# Side-chain swaps in a minibinder against a nucleotide-sugar dehydrogenase domain

The target was a protein from Opisthokonta containing a UDP-glucose/GDP-mannose dehydrogenase N-terminal domain, and the sequence used may represent just one domain of it. The site considered here included a strand running from valine to threonine, part of a nearby helix, and adjoining strand and loop residues, with a mixture of aliphatic and acidic side chains.

Target sequence: MVTKICGIGAGYVGGSTLSVIAKYCPEIQVTIVDISQKLIDQWNSDVLPIYEPGLDEIVHKVRGKNLFFSTDVDNAIDQAEVIFISVDTPTKKYGMGQVSI

Starting binder, 85 residues: MTPEQMLRYARRRLARYEEDPDLYELRYRLEEIPGPSPGGPPGYRLTLTATPRDPAAPDRKPFTALIPFFGASEEEVLALLAAVR

In silico complex, binder last:
């Protein structure tokens, strides 16, 4: 059973998709990492960097419990059993990635 | 973080498995997946798996990296992967 997932990239796809996984799988620790401290600070603030219906509620409910946003990229990758890499294309209209665990 | 940076981080994590091919089987697979829009262009998913050849080694857990690409052609995905090697 997978217990630790690291999402590389805190963009629209990574942030929204992995937050949903953290909500439905409380036994899985989900760490979303990015090199941009500004972006990670936004995910850890009261105003998220993106809008998605229901996302604010999800992040508030599980952030700090089994969902974490961090710039400690190498450590999170080293500890993870599964890495999800959210490669954002230049277009914001493709906000959803397919997640396979 | 750019797609190239993301792939370089994943590549470095996989490098430990490439250093000892007798301990791990490395598998790379690129699959076409449904795109985010009905009737729109497809996406692609790269799956990289390191599977221990001896599953009894307790510090040799399987490792998986999943990399979906949307809005890019197969050629663009392959070019990006070549750029990080």
């Amino acid at each position: 059973m997978v217990t630790k997932i690291c999402g590389i990239g805190a963009g629209y796809v990574g942030g929204s998709t992995l937050s949903v996984i953290a909500k439905y799988c409380p036994e899985i620790q989900v760490t979303i990492v990015d090199i941009s401290q500004k972006l990670i600070d936004q995910w850890n603030s009261d105003v998220l960097p993106i809008y998605e219906p229901g996302l604010d509620e999800i992040v508030h409910k599980v952030r700090g419990k089994n969902l974490f946003f961090s710039t400690d990229v190498d450590n999170a990758i080293d500890q993870a059993e599964v890495i999800f890499i959210s490669v954002d294309t230049p277009t914001k209209k493709y906000g959803m990635g397919q997640v396979s665990i | 973080m750019t797609p190239e940076q993301m792939l370089r981080y994943a590549r470095r994590r996989l490098a430990r498995y490439e250093e000892d091919p007798d301990l791990y089987e490395l598998r790379y697979r690129l699959e076409e997946i449904p795109g985010p829009s009905p009737g729109g262009p497809p996406g692609y998913r790269l799956t990289l798996t390191a599977t221990p050849r001896d599953p009894a080694a307790p510090d040799r857990k399987p490792f998986t990296a999943l990399i979906p690409f949307f809005g890019a052609s197969e050629e663009e995905v392959l070019a990006l992967l070549a750029a990080v090697r």

All complexes were modelled, and every binding outcome is a prediction drawn from those models, not a measurement. In each round a script made swaps in the best binder so far, called the parent, and the variant was compared with it. The first parent was the starting design, which could not be placed reliably on the target.

## Round 1: T64->S

With T64->S, in the binder's third strand, predicted binding was about unchanged. Unlike the parent, the variant had a defined pose, in which S64 formed backbone hydrogen bonds with the target's E81 and I83. Such bonds are typical of paired strands and do not use the methyl group that distinguishes threonine from serine. The contacts did not explain why no gain followed, and the parent was kept.

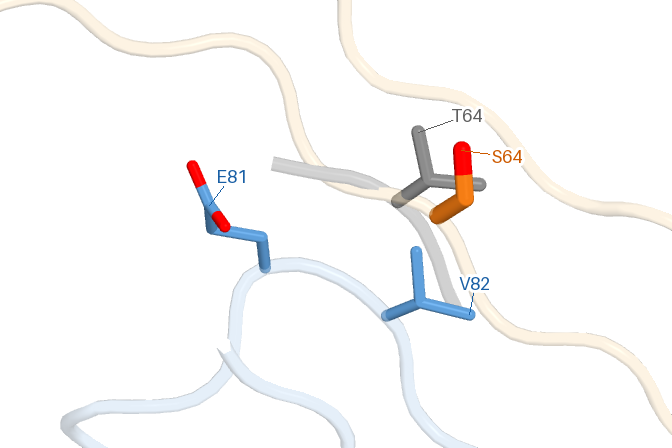
T64->S is shown with target E81 and V82; in the close-ups, old side chains are gray, new ones orange and target residues blue. In every panel, a dashed line is a polar contact in that particular model; only those that persist from model to model count as bonds in the text.

## Round 2: Y9->I, F63->N, L66->A

The combination of Y9->I in the first helix with F63->N and L66->A in the third strand was predicted to bind more weakly. It removed two aromatic rings and shortened a leucine, so lost hydrophobic surface may have mattered. Neither design had a dependable pose against which to check this.

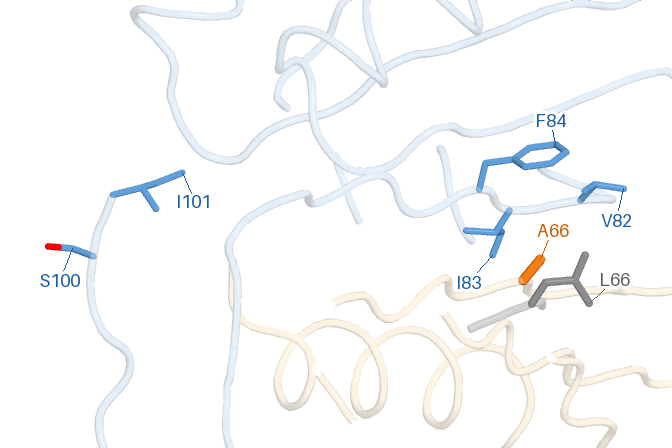
L66->A is shown with target V82, I83 and F84.

## Round 3: M6->Y, P41->W, A72->H

M6->Y in the first helix, together with the loop swaps P41->W and A72->H, gave weaker predicted binding. All three introduced aromatic rings, but added bulk helps only where there is a surface to receive it. The binder's placement remained uncertain, and the variant was dropped.

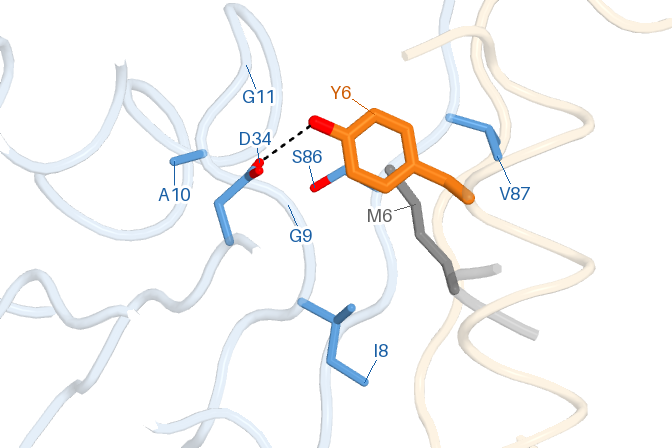
M6->Y is shown with target I8, G9, D34 and V87.

## Round 4: R13->Y, I33->S, T64->K

A variant carrying R13->Y, I33->S and T64->K was expected to bind more weakly than the parent. It lost a positive charge on the first helix, gained one on the third strand and made a first-strand position polar. No reliable contacts were available to separate these effects.

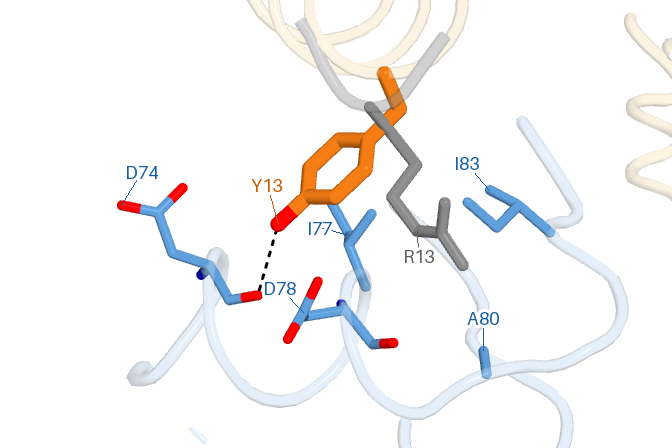
R13->Y is shown with target D74, I77 and D78.

## Round 5: Y9->W

On its own, Y9->W was predicted to weaken binding. Tryptophan kept this helix position aromatic while enlarging the ring system and removing the hydroxyl. The loss belonged to this swap alone, although without a settled pose its structural cause was unknown.

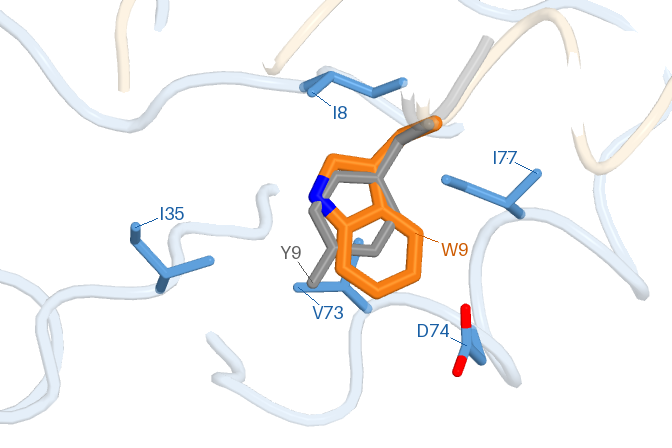
Y9->W is shown with target I8, I35, V73 and I77.

## Round 6: M1->S

Weaker binding was also predicted for M1->S, at the binder's amino terminus. A long, flexible, nonpolar side chain became a short polar one. Methionine may have offered useful hydrophobic surface, but neither model located it with confidence, and M1 was retained.

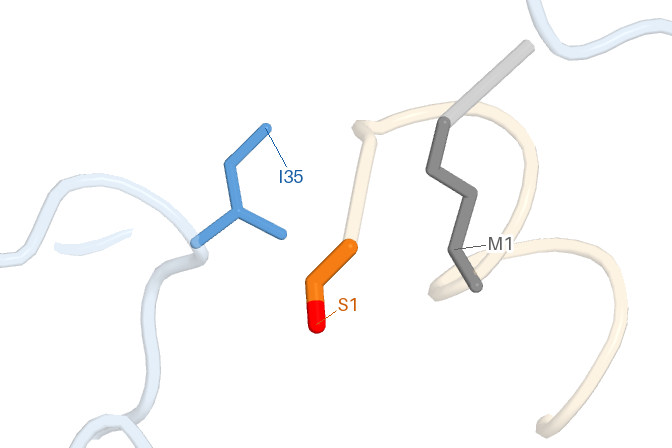
M1->S is shown with target I35, with the old binder laid onto the new pose.

## Round 7: M6->Q, Y9->R, F63->V

After M6->Q, Y9->R and F63->V, the binder was predicted to bind more weakly. Two largely nonpolar helix positions had become polar or charged, and a strand position had lost its ring. Polar groups are costly to bury without partners, though the uncertain pose left open whether that applied here.

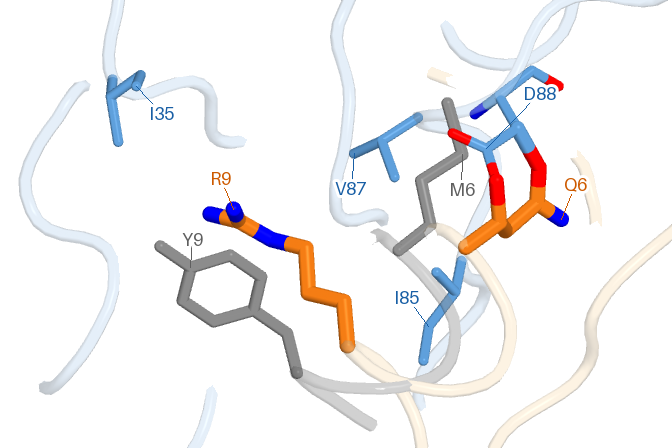
M6->Q and Y9->R are shown with target I35, I85, V87 and D88, with the old binder laid onto the new pose.

## Round 8: M6->F, Y9->A, F63->N

Changing the same positions through M6->F, Y9->A and F63->N likewise gave weaker predicted binding. This time the helix stayed nonpolar, with bulk shifted from position 9 to position 6. No trustworthy interface emerged, and the accompanying strand swap prevented any judgment of the helix pair alone.

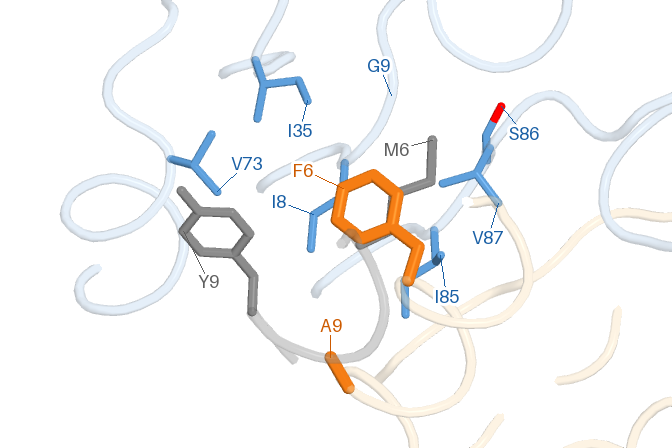
M6->F and Y9->A are shown with target I8, I35, V73 and I85.

## Round 9: Y9->F, I67->G, F69->Y

Y9->F, I67->G and F69->Y together were computed to bind more weakly. The aromatic swaps merely removed or added a hydroxyl, whereas glycine eliminated a branched side chain well suited to a strand. A less stable third strand was one possible cause, but no defined contacts supported it.

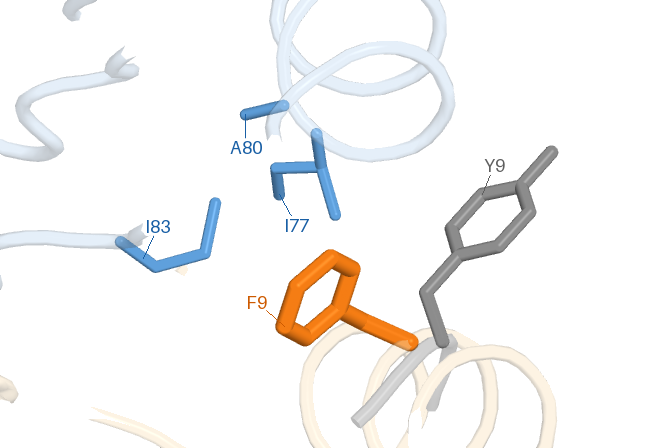
Y9->F is shown with target I77, A80 and I83, with the old binder laid onto the new pose.

## Round 10: F63->D

The single swap F63->D was predicted to make the binder bind more weakly. It replaced a hydrophobic ring in the third strand with a small acid. The pose was unresolved, but since every variant lacking F63 had fared worse, a large nonpolar side chain seemed preferable there.

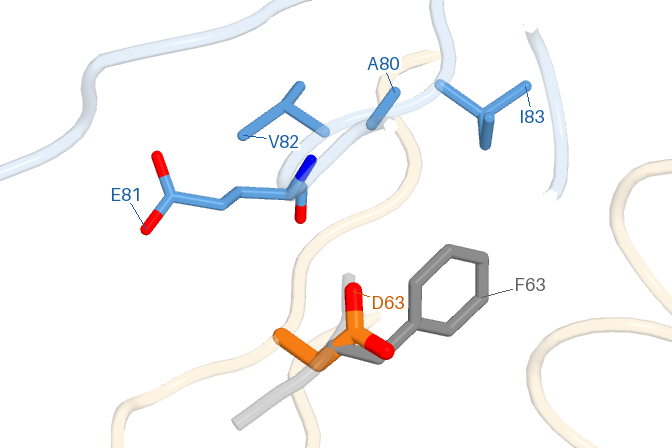
F63->D is shown with target A80, E81, V82 and I83.

## Round 11: P3->A, L66->N, F69->M

For P3->A, L66->N and F69->M, the prediction was weaker binding. The first helix lost a proline near its start, while the third strand exchanged a leucine for an amide and a ring for a flexible chain. The models were too uncertain to assign the loss, and the parent stood.

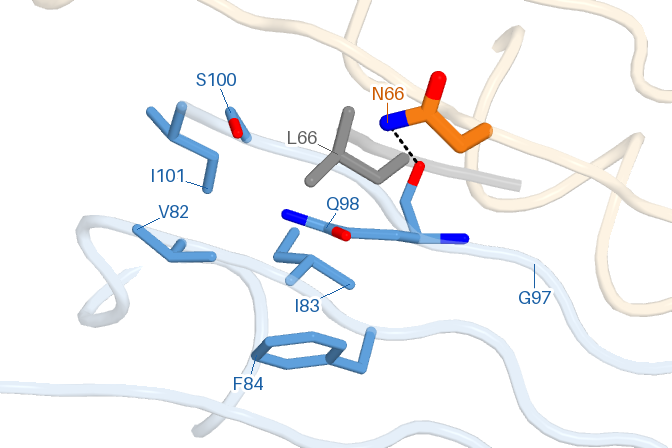
L66->N is shown with target V82, I83 and F84.

## Round 12: G71->I

G71->I, in the loop following the third strand, weakened predicted binding. Glycine can adopt backbone angles that are unfavorable for a branched residue such as isoleucine, so the loop may have needed that freedom. This remained an inference, as neither binder was docked convincingly.

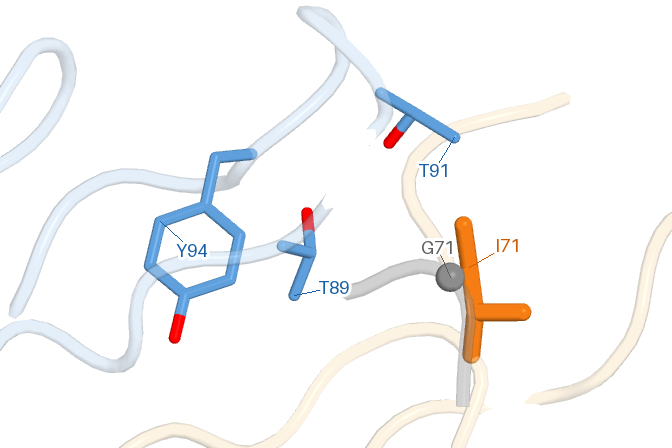
G71->I is shown with target T89, T91 and Y94.

## Round 13: R45->Y

With R45->Y in the second strand, the binder was predicted to bind about as tightly as the parent. Exchanging a positive charge for an aromatic ring left the placement just as uncertain, so no contacts could account for the tolerance. The swap was not carried forward.

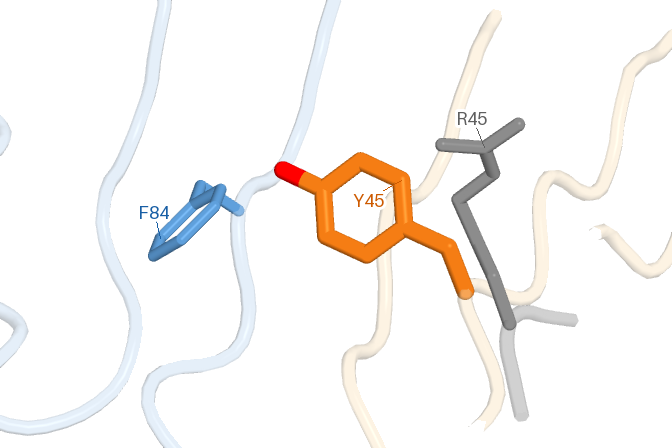
R45->Y is shown with target F84, with the old binder laid onto the new pose.

## Round 14: Y9->H, R13->Q, F70->L

The set Y9->H, R13->Q and F70->L was expected to bind more weakly. It gave the first helix a smaller, more polar ring and removed one of its charges, while the third strand lost an aromatic side chain. Without a credible pose, none could be singled out.

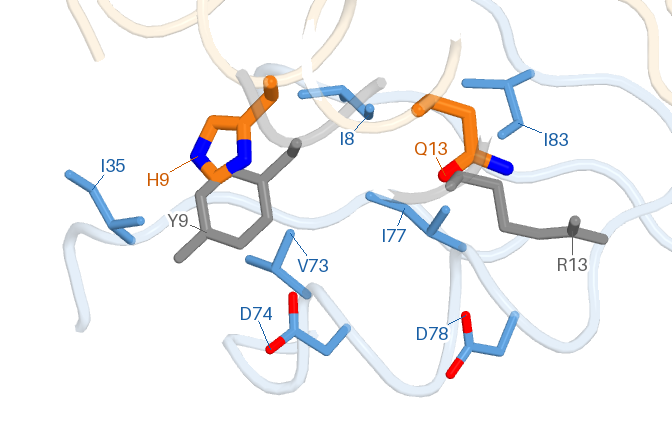
Y9->H and R13->Q are shown with target I8, V73, I77 and D78.

## Round 15: Y9->E, R16->M, F70->Y

Y9->E, R16->M and F70->Y led to weaker predicted binding. The two helix swaps shifted the binder's charge in the negative direction, which might have suited a site containing acidic residues poorly. No firm contacts confirmed that reading, and the variant was set aside.

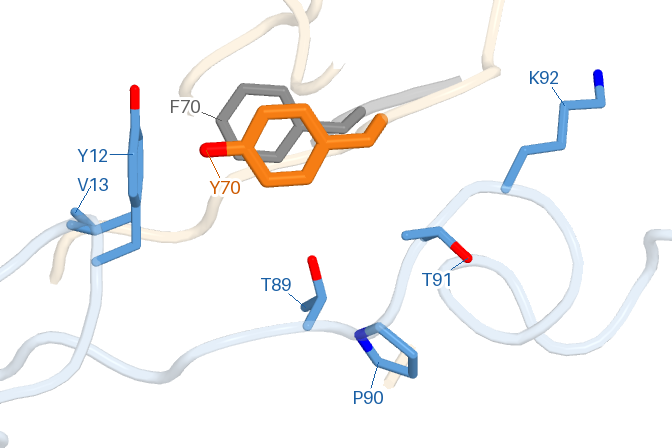
F70->Y is shown with target T89, P90, T91 and K92, with the old binder laid onto the new pose.

## Round 16: Y9->V, T64->D, L66->N

A binder with Y9->V, T64->D and L66->N was predicted to bind more weakly. Aspartate and asparagine generally favor strands less than the residues they replaced, which may have contributed. Its position on the target could not be established, and the starting design remained the parent.

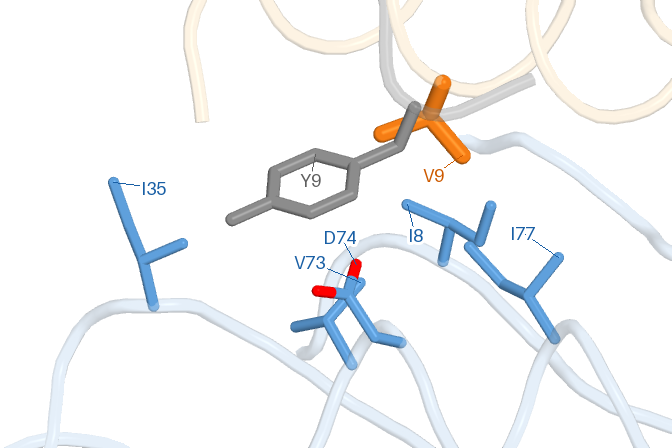
Y9->V is shown with target I8, I35, V73 and I77.

## Round 17: P68->N

With P68->N, in the third strand, the binder was predicted to bind far more tightly, and it became the new parent. Where there had been no reliable pose, N68 now formed backbone hydrogen bonds with the target's I85 and V87.

Proline has no backbone amide hydrogen to donate, and its ring restricts the shape of the chain. P68 had therefore probably interrupted the edge through which the binder's strand could pair with the target's, and replacing it restored the donor. Because no other replacement was tried, the gain may have owed more to losing proline than to gaining asparagine.

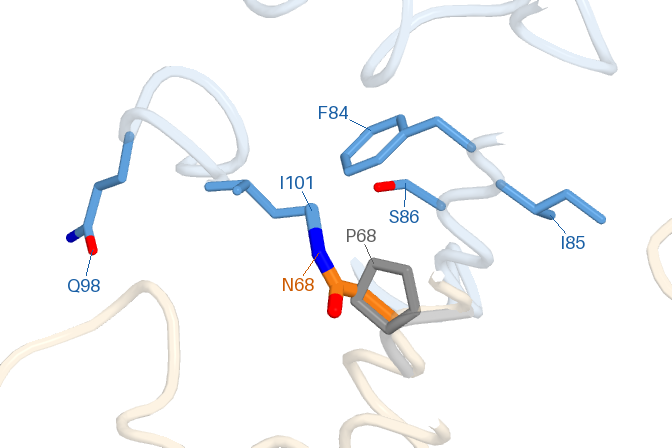
P68->N is shown with target F84, I85 and S86.

## Round 18: M6->N, R16->H, F70->R

Made on the N68 parent, M6->N, R16->H and F70->R were predicted to bind far more weakly. In the parent, M6 lay against the target's I8 and I85, R16 formed a salt bridge with target D78, and the backbone of F70 was hydrogen-bonded to target V87 and T89. The variant no longer had a defined pose.

Asparagine was probably too short and polar to cover the isoleucines, and histidine, shorter than arginine and mostly uncharged, would be a poor partner for aspartate. Arginine at position 70 could in principle have kept the backbone bonds, so its role was less clear. No swap was isolated, and none was kept.

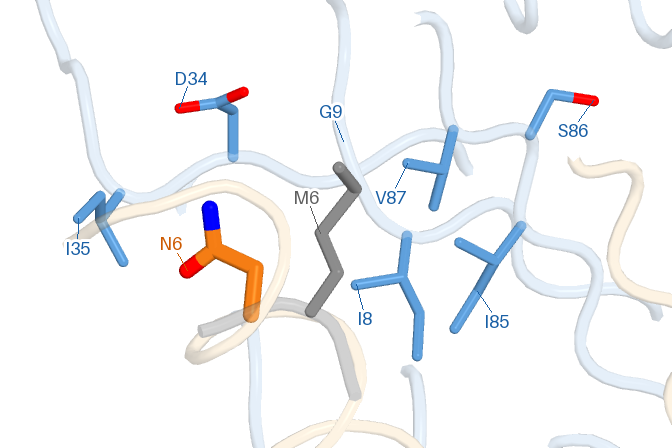
M6->N is shown with target I8, I35, I85 and V87, with the variant laid onto the earlier design's pose.

## Round 19: Y9->L, R13->K, A72->Y

Tighter binding was predicted for Y9->L, R13->K and A72->Y, and all three joined N68 in the new parent. Y9 had rested on the target's I35, V73 and I77, whereas L9 kept V73 and I77 and reached I8 in place of I35. K13, like the arginine before it, lay against target I77 and donated hydrogen bonds to the backbone of I77, D78 and A80. In the loop, A72 had only grazed target T89, while Y72 spread over V87, D88 and T89.

Leucine plausibly suited the aliphatic patch, and the tyrosine ring added contact at the end of the paired strands, but the credit could not be divided. Earlier variants at positions 9, 13 and 72 all carried P68 and lacked a reliable pose, so they offered little basis for comparison.

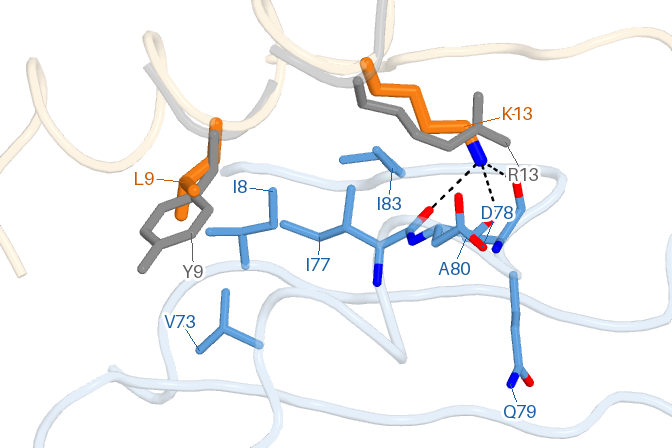
R13->K and Y9->L are shown with target I8, V73, I77, D78 and A80.

## The resulting design

The best design carried Y9->L, R13->K, P68->N and A72->Y. It was predicted to bind far more tightly than the starting binder, and its interface was modelled with confidence.

Final sequence: MTPEQMLRLARRKLARYEEDPDLYELRYRLEEIPGPSPGGPPGYRLTLTATPRDPAAPDRKPFTALINFFGYSEEEVLALLAAVR

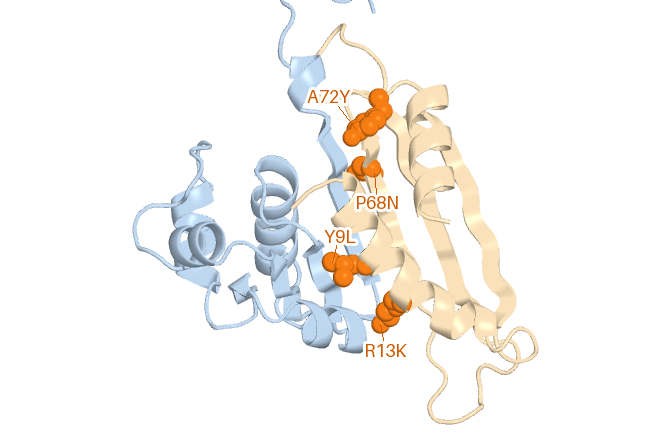
The whole final complex is shown with the target in pale blue, the binder in pale orange and the side chains that differ from the start as orange spheres.

## What the target wanted from a binder

Above all, the predictions favored an uninterrupted strand edge. Binder T64, L66, N68 and F70 paired through their backbones with the target segment from E81 to T89, and position 68 appeared to need a residue able to donate a backbone hydrogen bond. Large nonpolar or aromatic side chains accompanied this pairing: binder F63 lay on target E81 and I83, I67 on I85, F69 on V87, and Y72 on V87, D88 and T89.

The first helix and amino terminus supplied a second contact surface. There the models favored nonpolar residues, with binder M1 on target D34 and I35, P3 on V87, M6 on I8 and I85, and L9 on I8, V73 and I77. Further along, they favored long basic side chains. Binder R12 and R16 formed salt bridges with target D74 and D78, respectively, and K13 reached the target backbone at the end of that helix.

The clearest feature to avoid was proline at binder position 68. The predictions also disfavored the combined replacement of M6, R16 and F70 in round 18. Serine at position 1, tryptophan at 9, aspartate at 63 and isoleucine at 71 each weakened predicted binding alone, although that evidence came from binders with no settled pose.